The binder covers a patch of strands and neighbouring loops on a DUF3872 domain-containing protein from Pinibacter. It is a 64-residue minibinder, and its fourth strand pairs with a target strand through backbone hydrogen bonds.

Target sequence: MKRNITAIAIIGSVALLFACNKDNYKTKPSLKITNQNTNTVGRHQSLVVEMEFTDKQGDVSHGVLYYYPDRLNQRPLGAGDGLPYEVLPDTVPTYPENWQKGKLQMTLSYDFLHRNTDTAHFPNDTIQVQFWLKDRGENISDTVITSQVVVLTNG

Starting binder: VVVVVIVDKDGTVLVVEVVELEPDGNELKVRRARYFFNDDGDIERYIEITVYLDDDDDDDEEEE

Here is the predicted structure of the unmutated complex.
């Protein structure tokens, strides 16, 4: 009994070490914001966020870039304003080969970001956009966050 | 270039999606843009995601 348990435990210990290595082979992608075109978005402008990714499995193609504009204003959106922000998926364009790294650029138009309509009290929307990446293996990156962005009410 | 048009039941355009793949030497660029239309037929908002793949490494054997 103990001899068999000990042998299984030794094999299991080695398997755990290999499992840690195997877990490293199925690691989550990395995501990093490398540039943001502006801190203020007016009418006819867009927020452009540049990111770099790595993924040991090379399966980011046709994966999902999630994004969420996080509204920082103390005043909540009210009646007559745009709908609350929500987490939205965007499919990474399909490309050939299993590239283990590359760059992503996300462009969000003013009209997509703009929510507040109350020009009498002059609140712009102040947001930070959160991103995370899911590869086709369902591995999810850490969340990255932009610098603050002011979305102008009067454009 | 691939273009997908999404319409309502009356044939009114709601969304146009454009996907472009653009190889350029050592670099590959794939762009996916979606244009959302309002009731007046104008673009209300759009979203674009672009992937840039640059094998700055060029397989080492390609030199020489």
């Amino acid at each position: 009994m103990k001899r068999n348990i000990t042998a299984i435990a030794i094999i299991g210990s080695v398997a755990l070490l290999f499992a840690c290595n195997k877990d490293n082979y199925k690691t989550k992608p990395s995501l990093k914001i490398t540039n943001q075109n502006t801190n203020t978005v007016g009418r006819h402008q867009s927020l452009v966020v540049e990111m770099e990714f790595t993924d040991k499995q090379g399966d980011v193609s046709h994966g999902v870039l999630y994004y969420y504009p996080d509204r920082l204003n103390q005043r909540p959106l009210g009646a007559g304003d745009g709908l609350p922000y929500e987490v939205l998926p965007d499919t990474v364009p399909t490309y050939p080969e299993n590239w283990q790294k590359g760059k992503l650029q996300m462009t969000l138009s003013y009209d997509f970001l703009h929510r507040n309509t109350d020009t009498a009290h002059f609140p712009n929307d102040t947001i930070q956009v959160q991103f995370w990446l899911k590869d086709r293996g369902e591995n999810i990156s850490d969340t990255v966050i932009t610098s603050q962005v002011v979305v102008l009410t009067n454009g | 270039v691939v273009v997908v048009v999404i319409v309502d039941k009356d044939g009114t355009v709601l969304v146009v999606e454009v996907v472009e793949l653009e190889p350029d030497g050592n670099e590959l660029k794939v762009r996916r843009a979606r244009y959302f239309f309002n009731d007046d037929g104008d673009i209300e908002r759009y979203i674009e995601i672009t992937v840039y793949l640059d094998d700055d490494d060029d397989d080492d054997e390609e030199e020489e």

Nothing here is measured in a lab: every structure and every outcome is a computed prediction. All changes are in the binder.

## Variant 1

Binder Tyr46 packs against target Thr107 and Ser109, and Ile49 against target Leu65, Val92, Pro93 and Leu104. Would p.Tyr46Phe with p.Ile49Leu hurt binding?

Result: No, they should help, and both carry forward. Phe46 keeps the same contacts, while Leu49 also reaches target Asp90 and Met106, perhaps filling this largely hydrophobic site better.

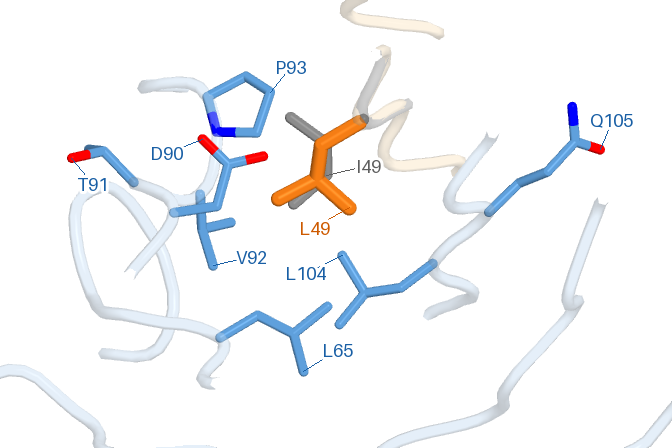
Close-up of p.Ile49Leu near target Leu65, Val92 and Leu104, with the old side chain gray, the new one orange and target residues blue. Only one of the repeated predictions is pictured each time, with dashes for its possible hydrogen bonds; the text goes by what most predictions agree on, which may be fewer bonds.

## Variant 2

Binder Arg34 forms a salt bridge with target Asp90, and Leu49 sits in the hydrophobic site. What do p.Arg34Leu and p.Leu49Val do to affinity?

Result: They lower predicted affinity sharply. The pose shifts, putting Leu34 against target Thr91 and Pro93, and Val49 toward target Phe53 and Tyr95. The lost charge, the smaller side chain or both may be responsible.

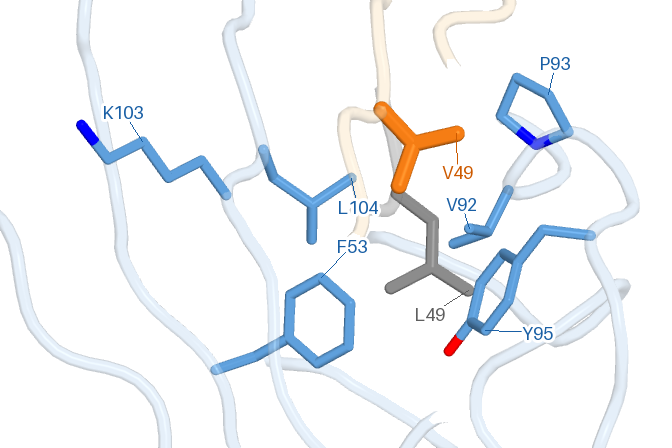
p.Leu49Val near target Phe53, Pro93 and Tyr95, with the old binder laid onto the new pose.

## Variant 3

Binder Arg45 touches target Asp111 and Phe112, Glu48 pairs backbones with target Thr107, and Val51 packs against target Phe53, Pro93, Tyr95 and Leu104. True or false: p.Arg45Tyr, p.Glu48Arg and p.Val51Phe change binding very little?

Result: False; predicted binding deteriorates greatly, and no reliable pose emerges. Phe51 may be too bulky for its enclosed site, though no change is isolated.

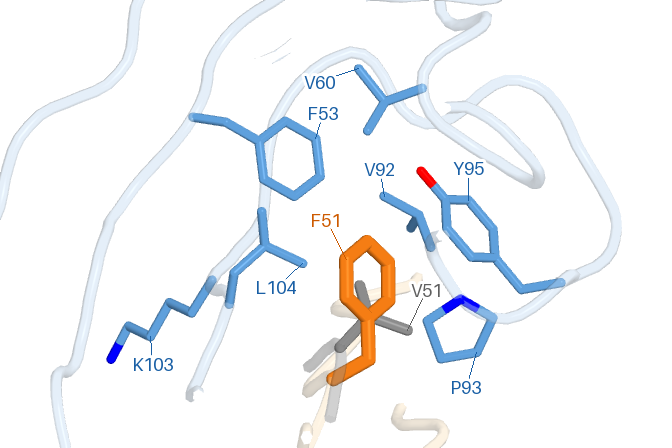
p.Val51Phe near target Phe53, Tyr95 and Leu104, overlaid on the earlier pose.

## Variant 4

Binder Arg45 lies against target Asp111 and Phe112, and Phe46 against target Thr107 and Ser109. What about p.Arg45Tyr with p.Phe46Glu?

Result: No real effect is predicted. Tyr45 keeps both partners, and binder Ile47 loses target Met106. Glu46 gives up the packing but retains the backbone bonds to Ser109, which may matter more.

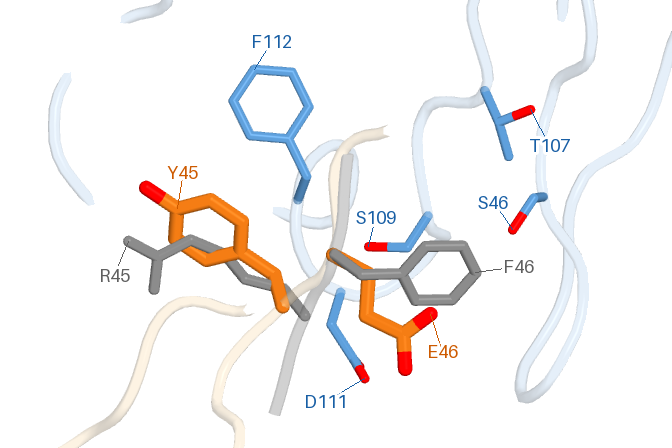
p.Phe46Glu and p.Arg45Tyr near target Ser109, Asp111 and Phe112.

## Variant 5

Binder Arg32 forms a salt bridge with target Asp90 and touches target Thr91 and Pro93. Tyr52 rests on target Lys103, and Leu53 on target Tyr95 and Trp99. Would p.Arg32Asn, p.Tyr52Asp and p.Leu53Met weaken binding?

Result: Yes, they are predicted to hurt badly, leaving the pose uncertain. Asparagine cannot form the salt bridge, one plausible cause among several.

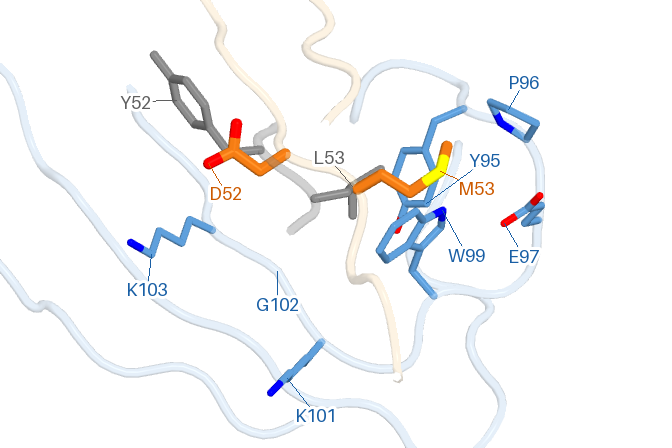
p.Leu53Met and p.Tyr52Asp near target Tyr95, Trp99 and Lys103, overlaid on the earlier pose.

## Variant 6

Binder Arg32 pairs with target Asp90, Leu49 nestles among hydrophobic target residues, and Tyr52 meets target Lys103. How does affinity respond to p.Arg32Val, p.Leu49Arg and p.Tyr52Ser?

Result: Computed affinity falls steeply, with no dependable pose. Burying a charge at position 49 is probably costly, as is removing one at 32.

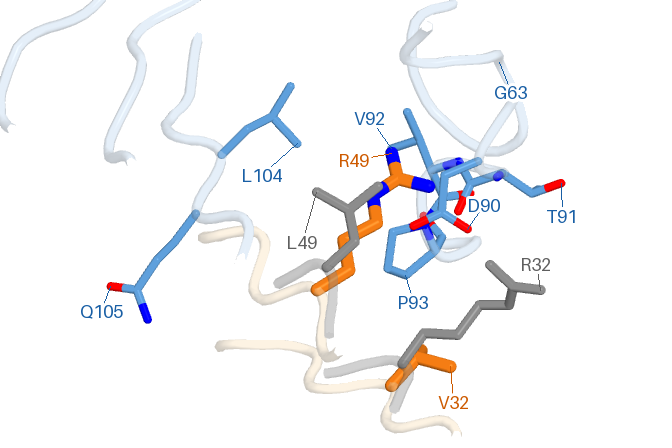
p.Leu49Arg and p.Arg32Val near target Asp90, Val92 and Leu104, overlaid on the earlier pose.

## Variant 7

Binder Val19 has no steady target contact, Arg32 pairs with target Asp90, and Arg45 touches target Asp111 and Phe112. Is it true that p.Val19Arg, p.Arg32Lys and p.Arg45Tyr barely alter binding?

Result: False; modelled binding improves, and all three carry forward. Lys32 preserves the salt bridge, Tyr45 keeps its partners, and Arg19 makes no lasting contact. Binder Arg34 gains a hydrogen bond to target Tyr67, which may help, although Ile47 loses target Met106 and Val51 loses target Phe53.

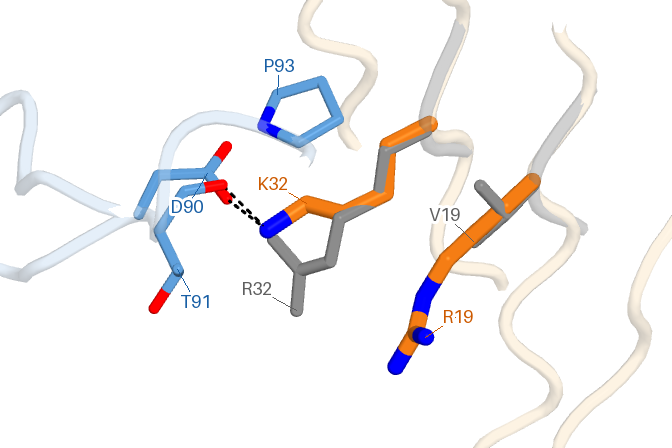
p.Arg32Lys and p.Val19Arg, with target Asp90, Thr91 and Pro93.

## Variant 8

Binder Glu48 pairs backbones with target Thr107, Val51 packs against target Pro93, Tyr95 and Leu104, and Leu53 against target Tyr95 and Trp99. What follows from p.Glu48Lys, p.Val51His and p.Leu53Tyr?

Result: They greatly impair predicted binding, and no pose is trustworthy. As in variant 3, a ring at 51 accompanies a positive charge at 48, so either could be at fault, as could Tyr53.

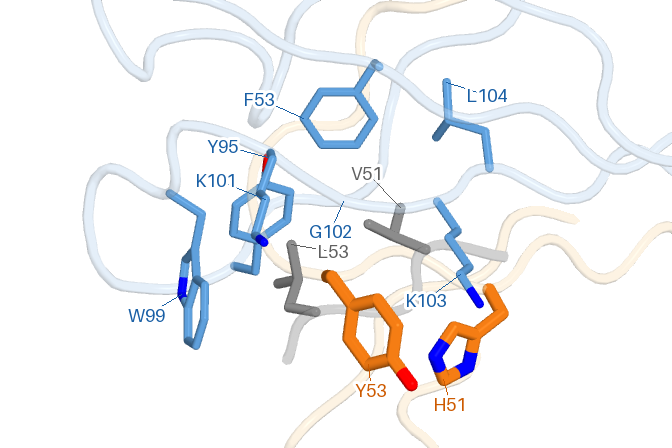
p.Val51His and p.Leu53Tyr near target Tyr95, Trp99 and Leu104, overlaid on the earlier pose.

## Variant 9

Binder Val30 touches target Pro93, Tyr52 target Lys103 and Gln105, and Asp55 target Trp99. Would p.Val30Ile, p.Tyr52Phe and p.Asp55Val hurt binding?

Result: No, likely no real effect in the prediction, so none is kept. Ile30 gains target Tyr95 as binder Val51 loses it, Phe52 loses Gln105, and Val55 only grazes Trp99. Small gains and losses may cancel.

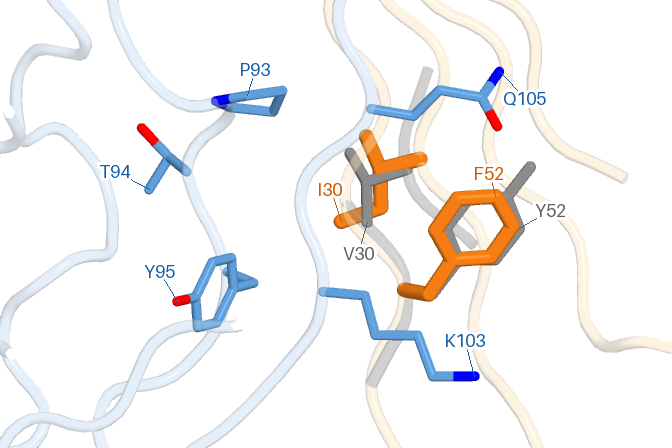
p.Tyr52Phe and p.Val30Ile near target Pro93, Tyr95 and Lys103.

## Variant 10

Binder Phe46 packs against target Thr107 and Ser109, while Glu63 has no steady partner. What do p.Phe46Glu and p.Glu63Asn do to affinity?

Result: They leave predicted affinity about the same. Asn63 stays unengaged, and Glu46 again keeps only its backbone bonds, suggesting that the ring is dispensable.

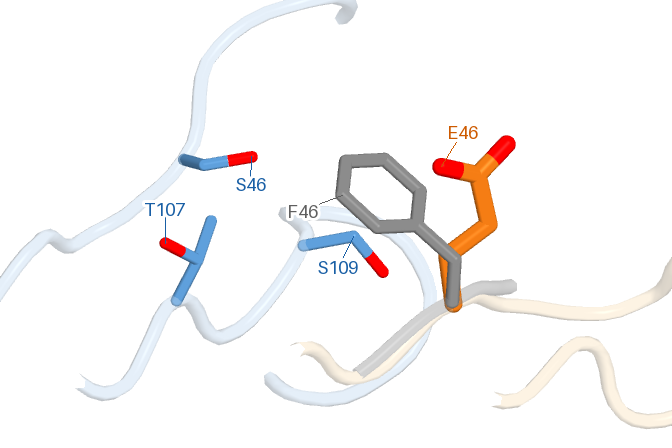
p.Phe46Glu beside target Ser46, Thr107 and Ser109.

## Variant 11

Binder Asn26 sits in a loop without steady target contact, and Thr50 pairs backbones with target Gln105. True or false: p.Asn26Tyr and p.Thr50Val make little difference?

Result: False; predicted binding is far worse, with no reliable pose. The contacts do not explain this. Asparagine often suits turns, so replacing it might disturb the binder's fold.

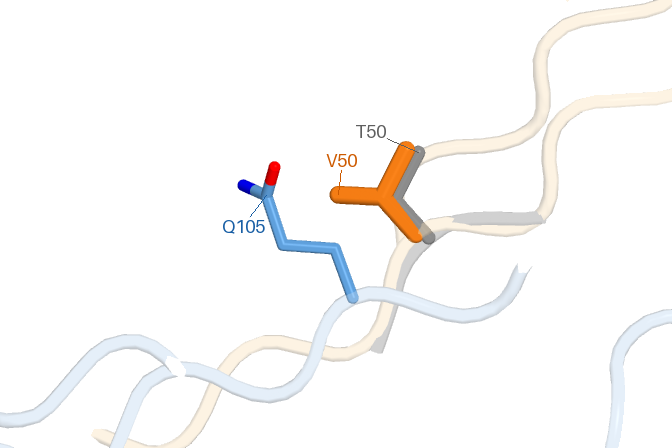
p.Thr50Val beside target Gln105.

## Variant 12

Binder Tyr45 rests on target Asp111 and Phe112, Ile47 on target Tyr67, Leu108 and Phe112, and Asp55 on target Trp99. How do p.Tyr45Asp, p.Ile47Gln and p.Asp55Met fare?

Result: They impair modelled binding. Asp45 hydrogen-bonds to target Ser109 and Gln47 to Tyr67, while Met55 still touches Trp99. However, position 47 loses its packing, and binder Phe46 and Arg34 lose hydrogen bonds to Ser109 and Tyr67. The new polar contacts seem poor compensation.

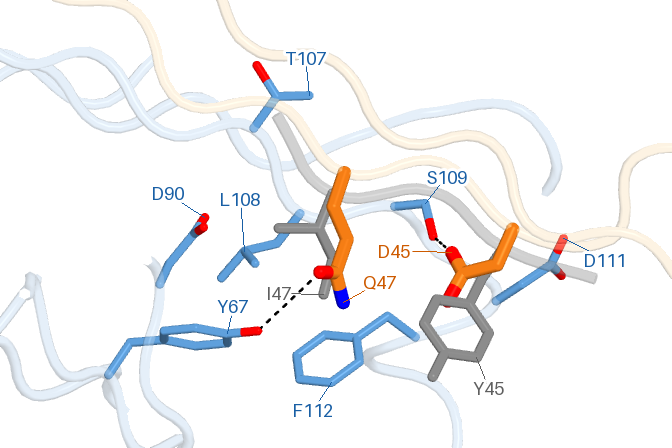
p.Ile47Gln and p.Tyr45Asp near target Tyr67, Ser109 and Phe112.

## Variant 13

Binder Val30 touches target Pro93, Phe46 target Thr107 and Ser109, and Glu48 the target's backbone at Thr107. Would p.Val30Pro, p.Phe46Tyr and p.Glu48Tyr harm binding?

Result: Yes, they are predicted to hurt. Pro30 reaches target Tyr95, Tyr46 hydrogen-bonds to target Ser46, and Tyr48 takes over packing on Thr107, but binder Lys32 loses Pro93. Proline lacks a backbone hydrogen-bond donor and may distort the third strand.

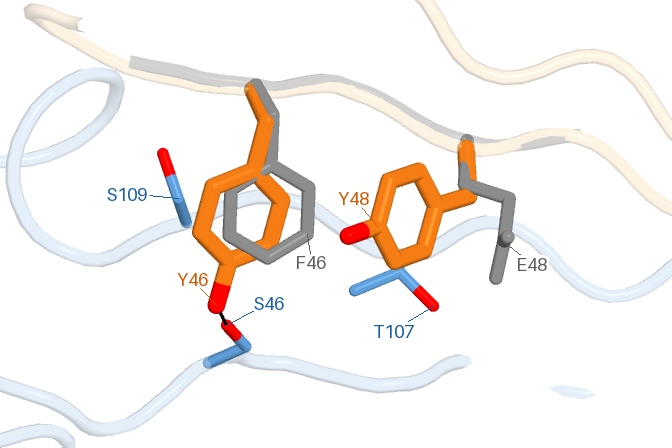
p.Phe46Tyr and p.Glu48Tyr near target Ser46, Thr107 and Ser109.

## Variant 14

Binder Tyr52 packs against target Lys103 and Gln105, while Asp54 brushes target Trp99. Where do p.Tyr52Thr and p.Asp54Trp take affinity?

Result: Computed affinity is essentially unchanged. Thr52 keeps only its backbone pairing with Lys103, and Trp54 settles against target Gly102 and Lys103, possibly replacing the lost packing.

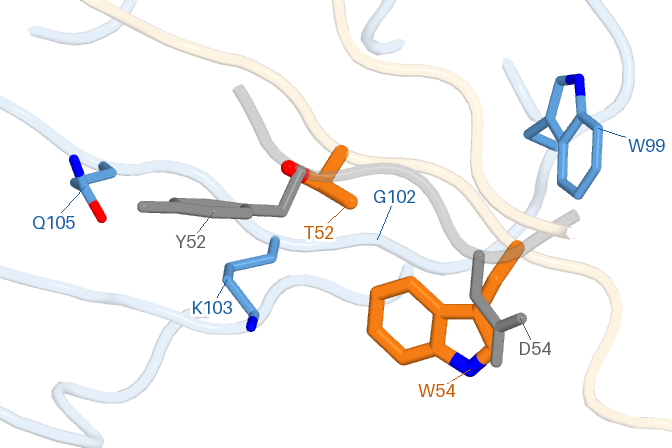
p.Tyr52Thr and p.Asp54Trp near target Gly102, Lys103 and Gln105.

## Variant 15

Binder Pro23 has no steady target contact, Thr50 pairs backbones with target Gln105, and Tyr52 lies on target Lys103 and Gln105. True or false: p.Pro23Lys, p.Thr50Val and p.Tyr52Phe scarcely affect binding?

Result: False; predicted binding improves, and all three join the best design so far. Contacts at these positions are unchanged and do not explain the gain. Val50 is tolerated here, which points toward Tyr26 as the trouble in variant 11.

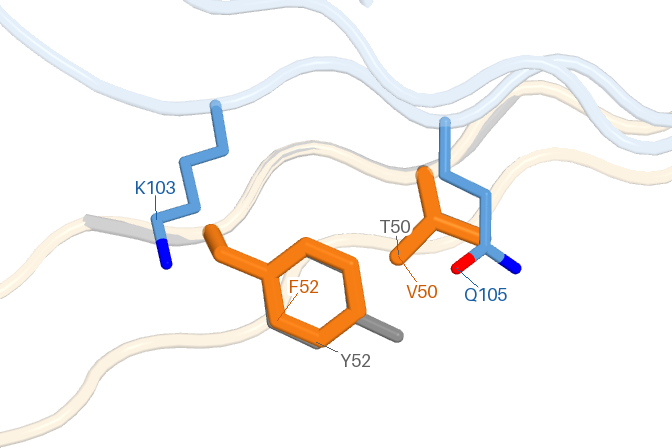
p.Tyr52Phe and p.Thr50Val beside target Lys103 and Gln105.

## Variant 16

Binder Lys32 engages target Asp90, Thr91 and Pro93, Tyr45 target Asp111 and Phe112, and Phe46 target Thr107 and Ser109. What about p.Lys32Thr, p.Tyr45Phe and p.Phe46Leu?

Result: They impair predicted binding. Phe45 keeps its partners and Leu46 only its backbone bonds, while Thr32 merely grazes Pro93 and binder Arg34 loses target Tyr67. The missing Asp90 salt bridge probably outweighs new links from binder Glu48 to target Thr107 and binder Asp60 to target Lys101.

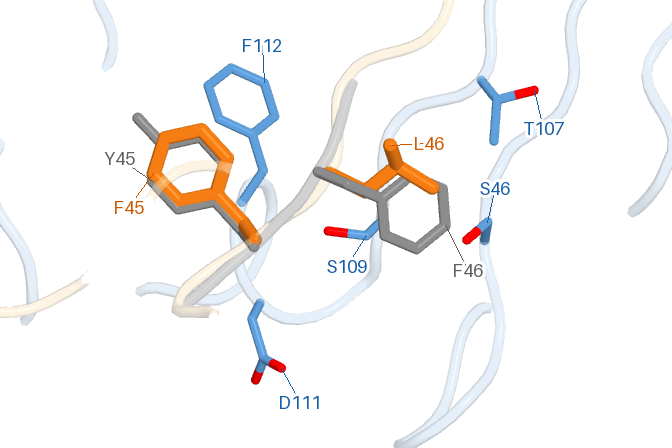
p.Phe46Leu and p.Tyr45Phe near target Ser109, Asp111 and Phe112.

## What this target wants

The best design overall is variant 15, which includes the changes from variants 1 and 7 and is predicted to bind far better than the start.

Final binder: VVVVVIVDKDGTVLVVEVRELEKDGNELKVRKARYFFNDDGDIEYFIELVVFLDDDDDDDEEEE

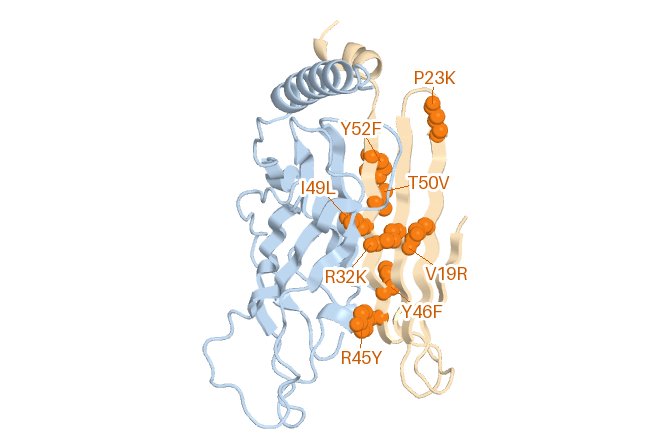
The final complex, with the target pale blue, the binder pale orange and side chains that differ from the start as orange spheres.

The predictions favor a binder strand whose positions 46, 48, 50 and 52 pair backbones with target Ser109, Thr107, Gln105 and Lys103. Side chains there have some freedom: Phe or Glu serves at 46, and Tyr, Phe or Thr at 52. The alternating positions favor hydrophobic packing, with Ile47 against target Leu108 and Phe112, Leu49 among target Leu65, Val92 and Met106, a compact Val51 against target Tyr95 and Leu104, and Leu53 against target Trp99. On the neighbouring binder strand, long positive side chains at 32 and 34 are favored for target Asp90.

The predictions argue against removing those charges, placing polar groups at 47 or 49, rings at 51, proline at 30 or tyrosine at 26. Each of these came with other changes, so their individual costs remain inferences.